The target was tRNA-uridine aminocarboxypropyltransferase from Thalassotalea.

Target sequence: MSRQYCTRCHRPLVTCICEFTYPTANQVEILILQHKSEEKRTKGTAGLLALGLDKCQVFVGEDFSDDAQLNTLLNEPGFETFLLYPGEASDVAAPLEDLTKRNVRLVVLDGTWKKAYKMLQLSKNLHGLSKITLPENFTSEYHIRKHHDPRGLSTLESVVHSLSILENDTDKYQNILIGFKQFNDFQSRLAHTGGN

Starting minibinder: QMSLFESLLRFNELSKKFENMPAYSPVAKADIAEMDSLWQRLSKALKKRGKSIADLAKEMDDNPDKIEEIFKKFDLDDNQ

Predicted starting complex, target first:
Amino acid sequence: MSRQYCTRCHRPLVTCICEFTYPTANQVEILILQHKSEEKRTKGTAGLLALGLDKCQVFVGEDFSDDAQLNTLLNEPGFETFLLYPGEASDVAAPLEDLTKRNVRLVVLDGTWKKAYKMLQLSKNLHGLSKITLPENFTSEYHIRKHHDPRGLSTLESVVHSLSILENDTDKYQNILIGFKQFNDFQSRLAHTGGN
Amino acid sequence: QMSLFESLLRFNELSKKFENMPAYSPVAKADIAEMDSLWQRLSKALKKRGKSIADLAKEMDDNPDKIEEIFKKFDLDDNQ
């Protein structure tokens, strides 16, 4: 009885990522809106988040205006839903008061900047969301992108930074960053098959 | 004072600047605000002509070096 694919992460067994997941009970629920071009990327981090975070859902598309499941969540009474977006109208992320008594969701866009911009502009259901952005100097303080990746933050790093700030708890999410480093090291080894 | 054609050219220029950057790369807020303004202006112009901003964006992605032809294809030049 051999399996070609992992039943949990749905990747081929040789590229299974489950060992890099670190279960974490996040208070703020994460909704990842993933561009179609990112869905099957081996280096993508949305799957790692979805397996590790207690409260995380992934939606794949480009124009989400008519996604019934997403719209149910966005319109759910008693929930406060924010969009992570670095626009002029975005408030800088800060710790949320009384978080344990609130129902909060954060929408995060997974793709290149251009693809995320297009997803946002086309998805009319996102336009009414209150927006937050990460502090400008927060990412340099953490230095979690090893080797000075010139392309900025991964989706995983953006989520970890947002949760750490909103929940006022950086220690809680450190194991996810450890798993992220292990994941990147693993992906690098796969790219160098047979070579040392 | 920017013409509608100049708006399309500028939007394409900014789109190329960010084409391969991760979604949450450090990008100047002024650049984001400019893209938003250009998108709104182009969207309003297309709506008046019964055209879709989504269709324009797709054409620009597929043909990034043919902006003048795209401008004409979407009737953006007929009310200048």
């Amino acid at each position: 009885m051999s399996r070609q694919y992992c039943t949990r992460c749905h990747r081929p067994l040789v590229t299974c990522i489950c060992e890099f997941t670190y279960p974490t009970a996040n208070q703020v629920e994460i909704l990842i809106l993933q561009h179609k071009s990112e869905e099957k990327r081996t280096k993508g981090t949305a799957g790692l988040l979805a397996l590790g975070l207690d409260k995380c859902q992934v939606f794949v598309g480009e124009d989400f205006s008519d996604d019934a499941q997403l719209n149910t969540l966005l319109n759910e009474p008693g929930f406060e839903t924010f969009l992570l977006y670095p626009g002029e109208a975005s408030d800088v992320a800060a710790p949320l008061e009384d978080l344990t008594k609130r129902n909060v969701r954060l929408v995060v866009l997974d793709g290149t900047w251009k693809k995320a911009y297009k997803m946002l502009q086309l998805s009319k259901n996102l336009h009414g969301l209150s927006k937050i952005t990460l502090p400008e100097n927060f990412t340099s303080e953490y230095h979690i992108r090893k080797h000075h990746d010139p392309r900025g933050l991964s989706t995983l790093e953006s989520v970890v930074h947002s949760l750490s700030i909103l929940e006022n708890d950086t220690d809680k999410y450190q194991n996810i960053l450890i798993g992220f480093k292990q994941f990147n090291d693993f992906q690098s080894r796969l790219a160098h098959t047979g070579g040392n | 004072q920017m013409s509608l054609f100049e708006s399309l050219l500028r939007f394409n220029e900014l789109s190329k600047k960010f084409e391969n950057m991760p979604a949450y790369s450090p990008v100047a807020k002024a650049d984001i605000a400019e893209m938003d303004s250009l998108w709104q202006r182009l969207s309003k112009a297309l709506k008046k002509r019964g055209k879709s901003i989504a269709d324009l964006a797709k054409e620009m992605d597929d043909n990034p070096d043919k902006i003048e032809e795209i401008f004409k294809k979407f009737d953006l030049d007929d009310n200048q």

The structures and binding effects described here, however plausible, were all computed rather than measured.

## Trial 1: p.Lys16Arg and p.Ser25Thr

The binder's Lys16, in helix 1, had no lasting target contact, while its loop residue Ser25 hydrogen-bonded to the backbone of target Arg151. The sequence containing p.Lys16Arg and p.Ser25Thr was predicted to bind more tightly, and both replacements were kept.

Arg16 found no steady partner either, and Thr25 only grazed target Trp113 and Gly152. Elsewhere, binder Lys29 met target Glu88, and binder Asp36 traded a hydrogen bond with target Tyr85 for one with Gln121. These shifts did not clearly explain the gain.

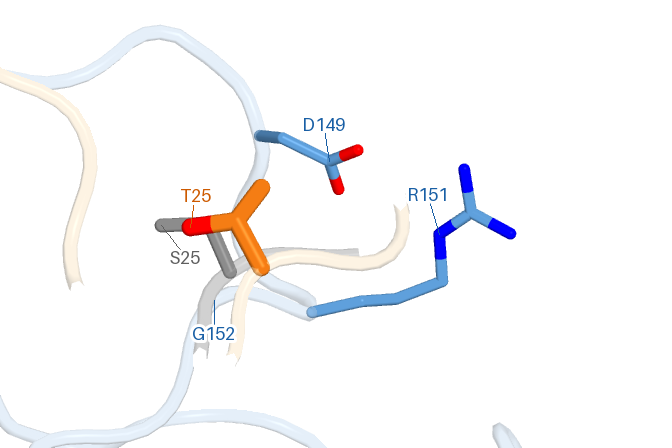
The p.Ser25Thr replacement, old side chain gray and new orange, with target Asp149, Arg151 and Gly152 in blue. These views use one predicted model apiece and draw its polar contacts as dashes; only those that persist from model to model count as bonds in the text.

## Trial 2: p.Phe18Ile and p.Ala54Ile

Phe18 in the binder's helix 1 rested against target Trp113, and Ala54 in helix 3 against target Leu122. The short version for isoleucine at both: much worse predicted binding.

Both contacts survived, and Ile18 also reached target Lys114. A branched side chain may have matched tryptophan's flat face less well than a ring, or position 54 may have lacked room.

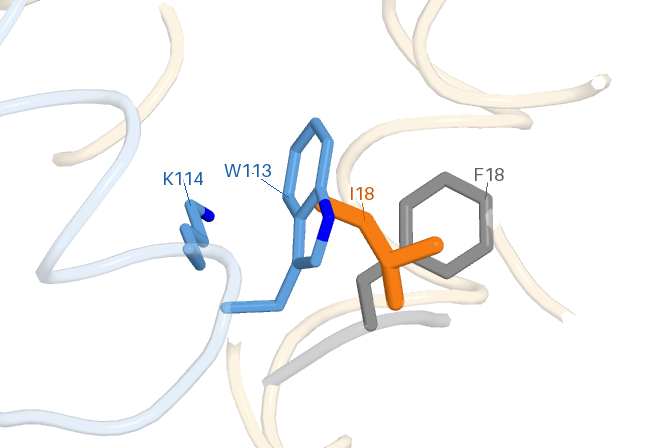
The p.Phe18Ile replacement beside target Trp113 and Lys114.

## Trial 3: p.Glu19Leu and p.Met21Ile

In the binder's loop, Glu19 touched target Lys114 and hydrogen-bonded through its backbone to Thr112, while Met21 paired backbones with target Trp113. Consider p.Glu19Leu with p.Met21Ile, which sharply worsened predicted binding.

The variant could not be placed reliably on the target. Losing an acid beside a lysine, or straining the loop with a beta-branched residue, could have been responsible.

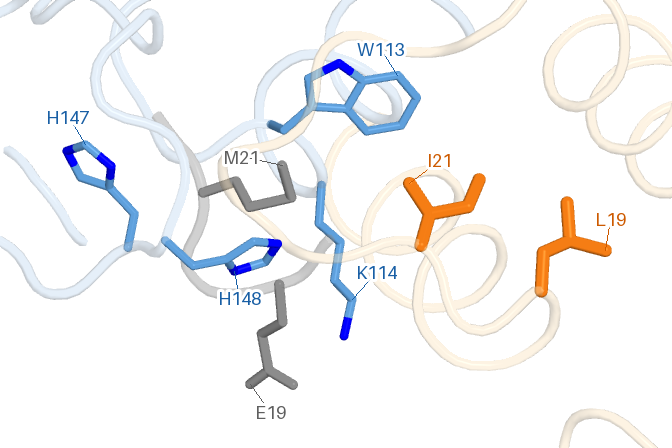
The p.Met21Ile and p.Glu19Leu variant laid onto the earlier pose, near target Trp113, Lys114, His147 and His148.

## Trial 4: p.Thr25Ser and p.Ile32His

Binder Thr25 brushed target Trp113 and Gly152, and Ile32 in helix 2 leaned on that same tryptophan. Should p.Thr25Ser and p.Ile32His be made, the prediction ran, recognition of the target would deteriorate.

His32 kept the tryptophan contact and hydrogen-bonded to target Tyr85, but binder Asp36 lost its bond to target Gln121. Burying a polar ring may have cost more than it repaid, though the return to serine could also have mattered.

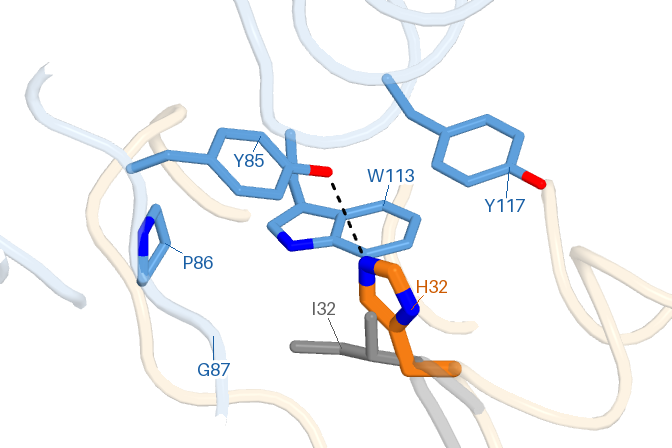
The p.Ile32His replacement among target Tyr85, Pro86, Trp113 and Tyr117.

## Trial 5: p.Met21Arg and p.Asp36Tyr

Binder Met21 shared a backbone hydrogen bond with target Trp113, and Asp36 in helix 2 bonded to target Tyr117 and Gln121. Against the best design so far, p.Met21Arg with p.Asp36Tyr lost heavily on predicted binding.

No trustworthy arrangement emerged. Tyrosine was perhaps too large for aspartate's polar niche, and arginine may have been unwelcome near target Arg151.

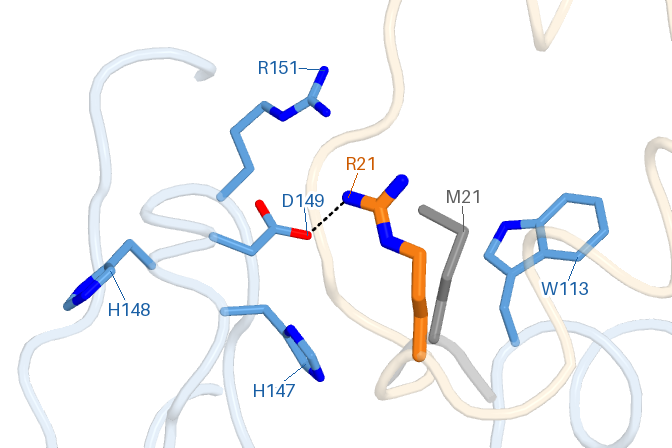
The p.Met21Arg replacement with target Trp113, His147, Asp149 and Arg151.

## Trial 6: p.Pro22Val and p.Pro26Val

The binder's loop residue Pro22 lay against target Gly152, and Pro26 in helix 2 against target Glu136. What happened to computed binding with valine at both was that it fell steeply.

Yet Val22 paired backbones with target Arg151 and touched Gly152 and Leu153, while Val26 moved to target Thr139 and Ser140. Proline restricts the backbone, so lost rigidity may have outweighed the new contacts.

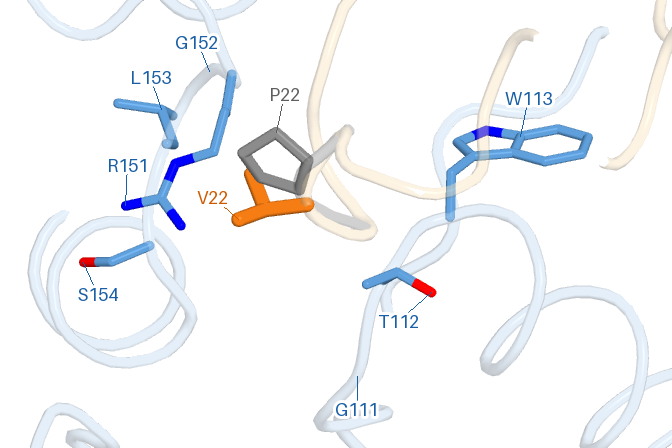
The p.Pro22Val replacement near target Trp113, Arg151, Gly152 and Leu153.

## Trial 7: p.Tyr24Val and p.Ala54Leu

The binder's loop residue Tyr24 nestled among target Leu84, Pro86, Val108 and Ser158, hydrogen-bonding to the backbones of Leu84 and Leu109. Binder Ala54 touched target Leu122. The sequence containing p.Tyr24Val and p.Ala54Leu was predicted to bind far more loosely.

Its position on the target was uncertain. Valine was probably too short for the pocket and had no hydroxyl to offer, although the bulkier Leu54 may have contributed.

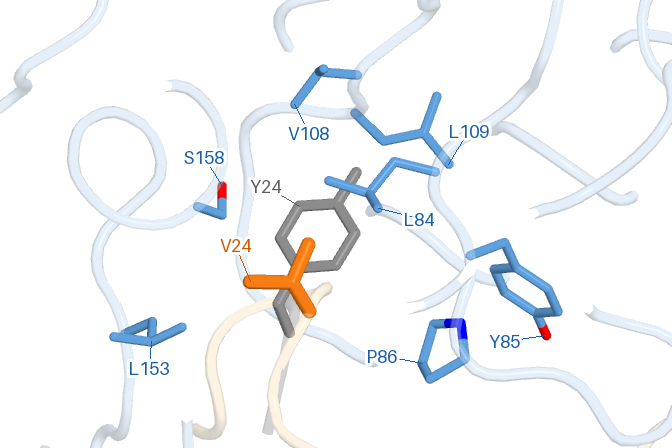
The p.Tyr24Val replacement among target Leu84, Pro86, Val108, Leu109 and Ser158.

## Trial 8: p.Pro26Val and p.Asp61Met

Binder Pro26 contacted target Glu136. Asp61, in helix 3, formed salt bridges with target Lys114 and Lys118, despite the target's like-charged Glu62 nearby. The short version for p.Pro26Val with p.Asp61Met: worse predicted binding.

Val26 only skimmed target Glu136 and Arg151. Met61 lay against both lysines and target Tyr117, but a neutral side chain cannot form salt bridges, which may have mattered more than relief from repulsion.

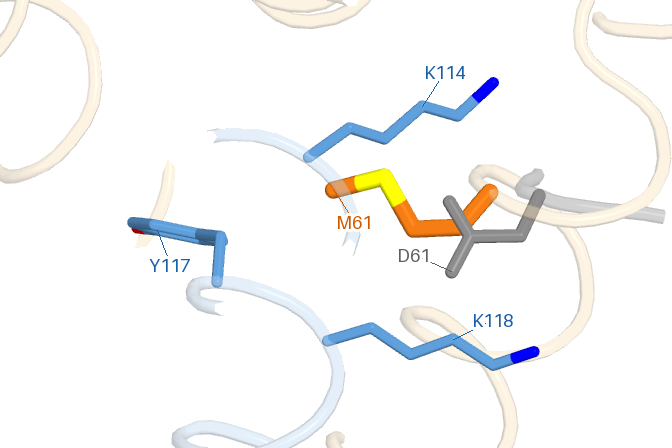
The p.Asp61Met replacement with target Lys114, Tyr117 and Lys118, the old binder laid onto the new pose.

## Trial 9: p.Phe18Trp and p.Thr25Ser

Binder Phe18 sat against target Trp113, while Thr25 lightly touched target Trp113 and Gly152. Consider p.Phe18Trp with p.Thr25Ser, which greatly weakened modelled binding.

Trp18 still met target Trp113 and Ser25 grazed target Arg151 and Gly152, but binder Ala54 left target Leu122. The larger ring may have nudged the helices out of position, though its effect could not be separated from the serine's.

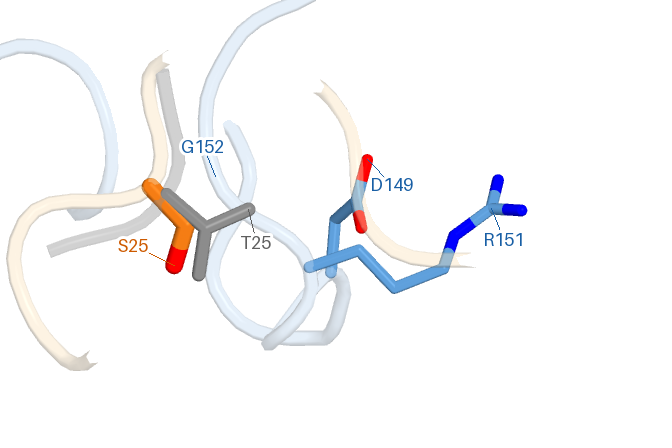
The p.Thr25Ser replacement beside target Asp149, Arg151 and Gly152.

## Trial 10: p.Phe11Tyr and p.Glu19Leu

Phe11 in the binder's helix 1 pressed on target Tyr117, and Glu19 contacted target Thr112 and Lys114. Should p.Phe11Tyr and p.Glu19Leu be made, recognition was expected to deteriorate badly.

Tyr11 scarcely reached target Tyr117, whereas Leu19 preserved the glutamate's contacts. Looser aromatic packing and the missing negative charge beside target Lys114 were both plausible causes.

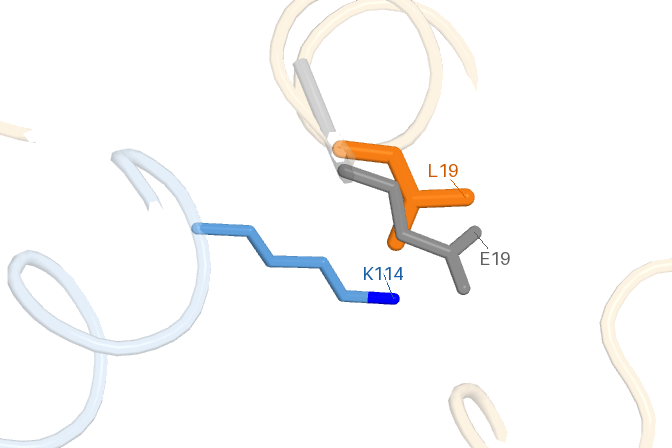
The p.Glu19Leu replacement next to target Lys114.

## Trial 11: p.Tyr24Phe and p.Ala54Ser

Binder Tyr24 hydrogen-bonded to the target backbone at Leu84 and Leu109, and Ala54 met target Leu122. Against the best design so far, p.Tyr24Phe with p.Ala54Ser lost on predicted binding.

Phe24 stayed among target Leu84, Pro86 and Ser158 and reached neighbours including Leu134 and Leu153, but made no hydrogen bonds. Ser54 kept its contact. The missing tyrosine hydroxyl was a likely cost, as was a polar serine against leucine.

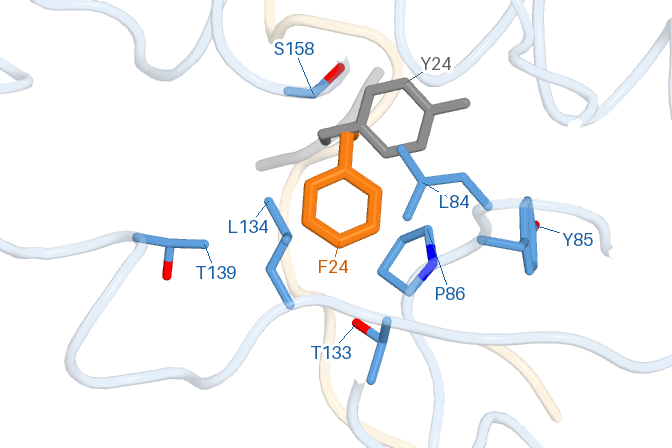
The p.Tyr24Phe replacement among target Leu84, Pro86, Thr133, Leu134 and Ser158.

## Trial 12: p.Met35Asp and p.Asp61Thr

Met35 in the binder's helix 2 spanned target Trp113 and Tyr117, while Asp61 paired with target Lys114 and Lys118. What happened to predicted binding with p.Met35Asp and p.Asp61Thr was that it plunged.

No dependable binding mode was found. The pair probably mismatched the surface twice, putting a charge against aromatic rings and removing one that complemented the lysines.

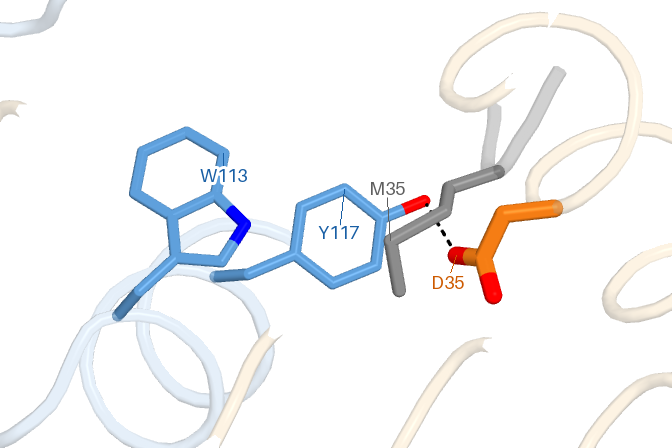
The p.Met35Asp replacement with target Trp113 and Tyr117.

## Trial 13: p.Phe18Ile and p.Asn20Tyr

Binder Phe18 rested on target Trp113, and the loop's Asn20 just reached target Thr112. The sequence containing p.Phe18Ile and p.Asn20Tyr was modelled as binding more loosely.

Ile18 again touched target Trp113 and Lys114, Tyr20 stayed peripheral, and binder Met35 lost contact with the tryptophan. This second setback involving Ile18 suggested that the position preferred a ring.

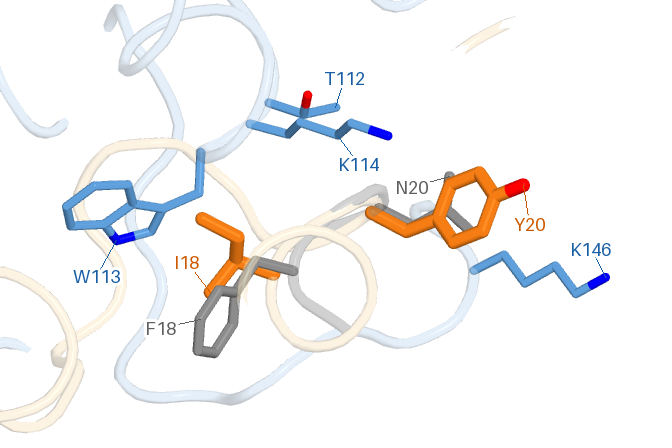
The p.Phe18Ile and p.Asn20Tyr replacements near target Thr112, Trp113 and Lys114.

## Trial 14: p.Phe11Ile and p.Asp36Glu

Binder Phe11 lay against target Tyr117, and Asp36 hydrogen-bonded to target Tyr117 and Gln121. The short version for p.Phe11Ile with p.Asp36Glu: far worse expected binding.

Ile11 made no lasting contact, and Glu36 held only the tyrosine. Binder Met35 and Trp39 also let go of target Tyr117 and Gln121, respectively. A missing ring, a longer acid or both apparently unsettled this whole patch.

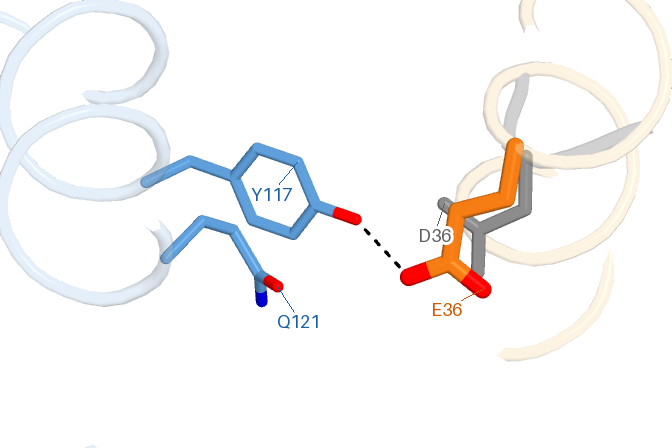
The p.Asp36Glu replacement with target Tyr117 and Gln121, the old binder laid onto the new pose.

## Trial 15: p.Asn20Asp and p.Ala23Tyr

In the binder's loop, Asn20 brushed target Thr112 and Ala23 paired backbones with target Gly111. Consider p.Asn20Asp with p.Ala23Tyr, which left predicted binding about the same. Neither was kept.

Asp20 grazed target His147. Tyr23 lost the glycine bond but settled against target Pro86, Leu109, Trp113 and Ala116, its backbone bonding to Trp113. Gains and losses may have cancelled.

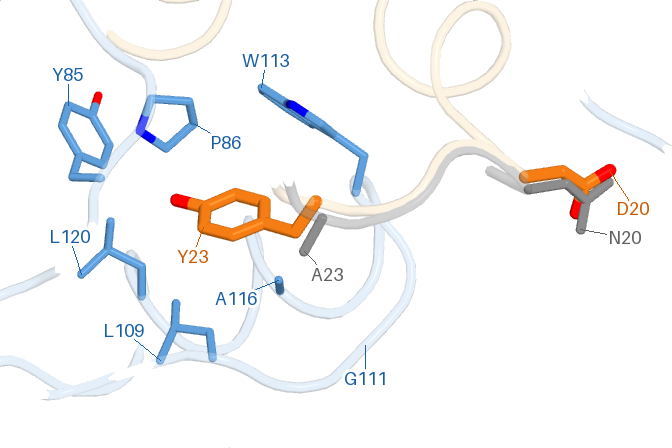
The p.Ala23Tyr and p.Asn20Asp replacements with target Pro86, Leu109, Gly111, Trp113 and Ala116.

## Trial 16: p.Phe11Met and p.Tyr24Leu

Binder Phe11 touched target Tyr117, and Tyr24 filled the pocket around target Leu84 and Pro86. Should p.Phe11Met and p.Tyr24Leu be made, recognition was predicted to suffer severely.

Met11 found no stable partner, and Leu24 retained only target Pro86. Hydrophobic character alone seemed a poor substitute for the shape and reach of the rings.

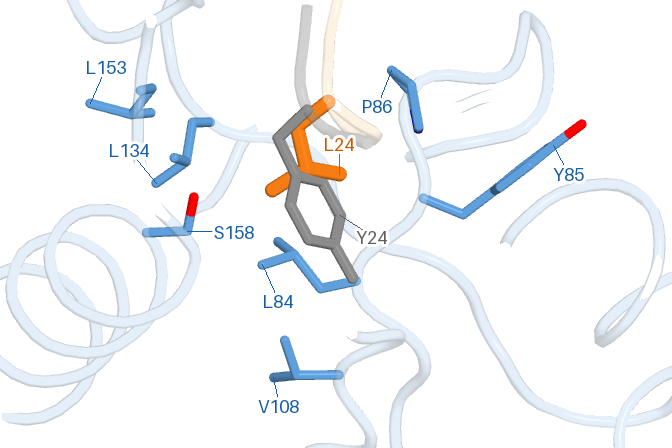
The p.Tyr24Leu replacement among target Leu84, Pro86, Val108 and Ser158.

## Trial 17: p.Phe18Tyr and p.Lys58Ser

Binder Phe18 leaned on target Trp113, while Lys58 in helix 3 had no regular target partner. Against the best design so far, p.Phe18Tyr with p.Lys58Ser won on predicted binding, and both were kept.

Tyr18 preserved the tryptophan contact, and Ser58 lightly touched target Lys118. Tyrosine retained a ring of the same size, and dropping a positive charge near the target's lysines may have eased repulsion, but neither replacement was tested alone.

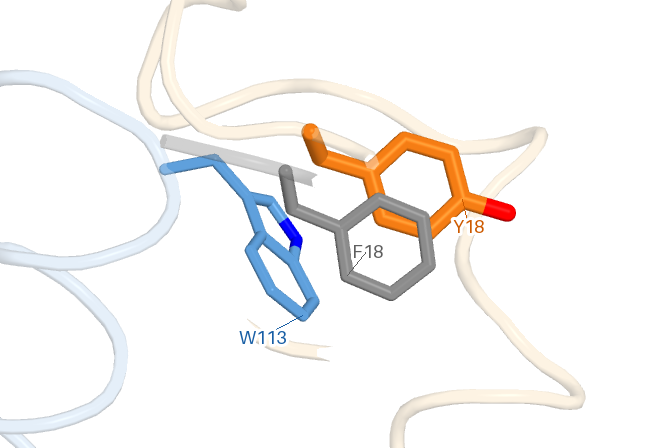
The p.Phe18Tyr replacement beside target Trp113.

## The final design and its lessons

The best design overall carried p.Lys16Arg, p.Phe18Tyr, p.Ser25Thr and p.Lys58Ser. It was predicted to bind far better than the starting design, with a confidently modelled interface.

Final sequence: QMSLFESLLRFNELSRKYENMPAYTPVAKADIAEMDSLWQRLSKALKKRGKSIADLASEMDDNPDKIEEIFKKFDLDDNQ

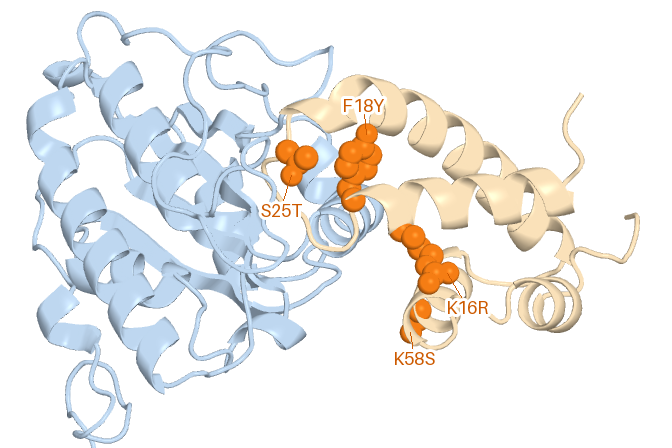
The final complex, target pale blue and binder pale orange, with side chains that differ from the start as orange spheres.

Because replacements came in pairs, the preferences of single positions remained inferences. The predictions favored a nonpolar cover for target Trp113 and Tyr117: phenylalanine at binder position 11, tyrosine or phenylalanine at 18, isoleucine at 32 and methionine at 35. Beside these, the short Asp36 hydrogen-bonded to target Tyr117 and Gln121, while Trp39 and the small Ala54 met target Leu122.

In the binder's loop, they favored backbone bonds from Met21 and Ala23, threonine at 25 and proline at 22, with another proline starting helix 2. Position 24 was best served by tyrosine, which filled the pocket at target Leu84 and Pro86 and, in the final model, hydrogen-bonded to Thr133 and the Leu134 backbone. Near target Lys114 and Lys118, the favored binder had acids at 19 and 61 and a neutral residue at 58.

The predictions argued against trading interface rings for aliphatic chains, enlarging positions 36 or 54, placing a charge against the aromatic patch, or removing the acids that faced the target's lysines.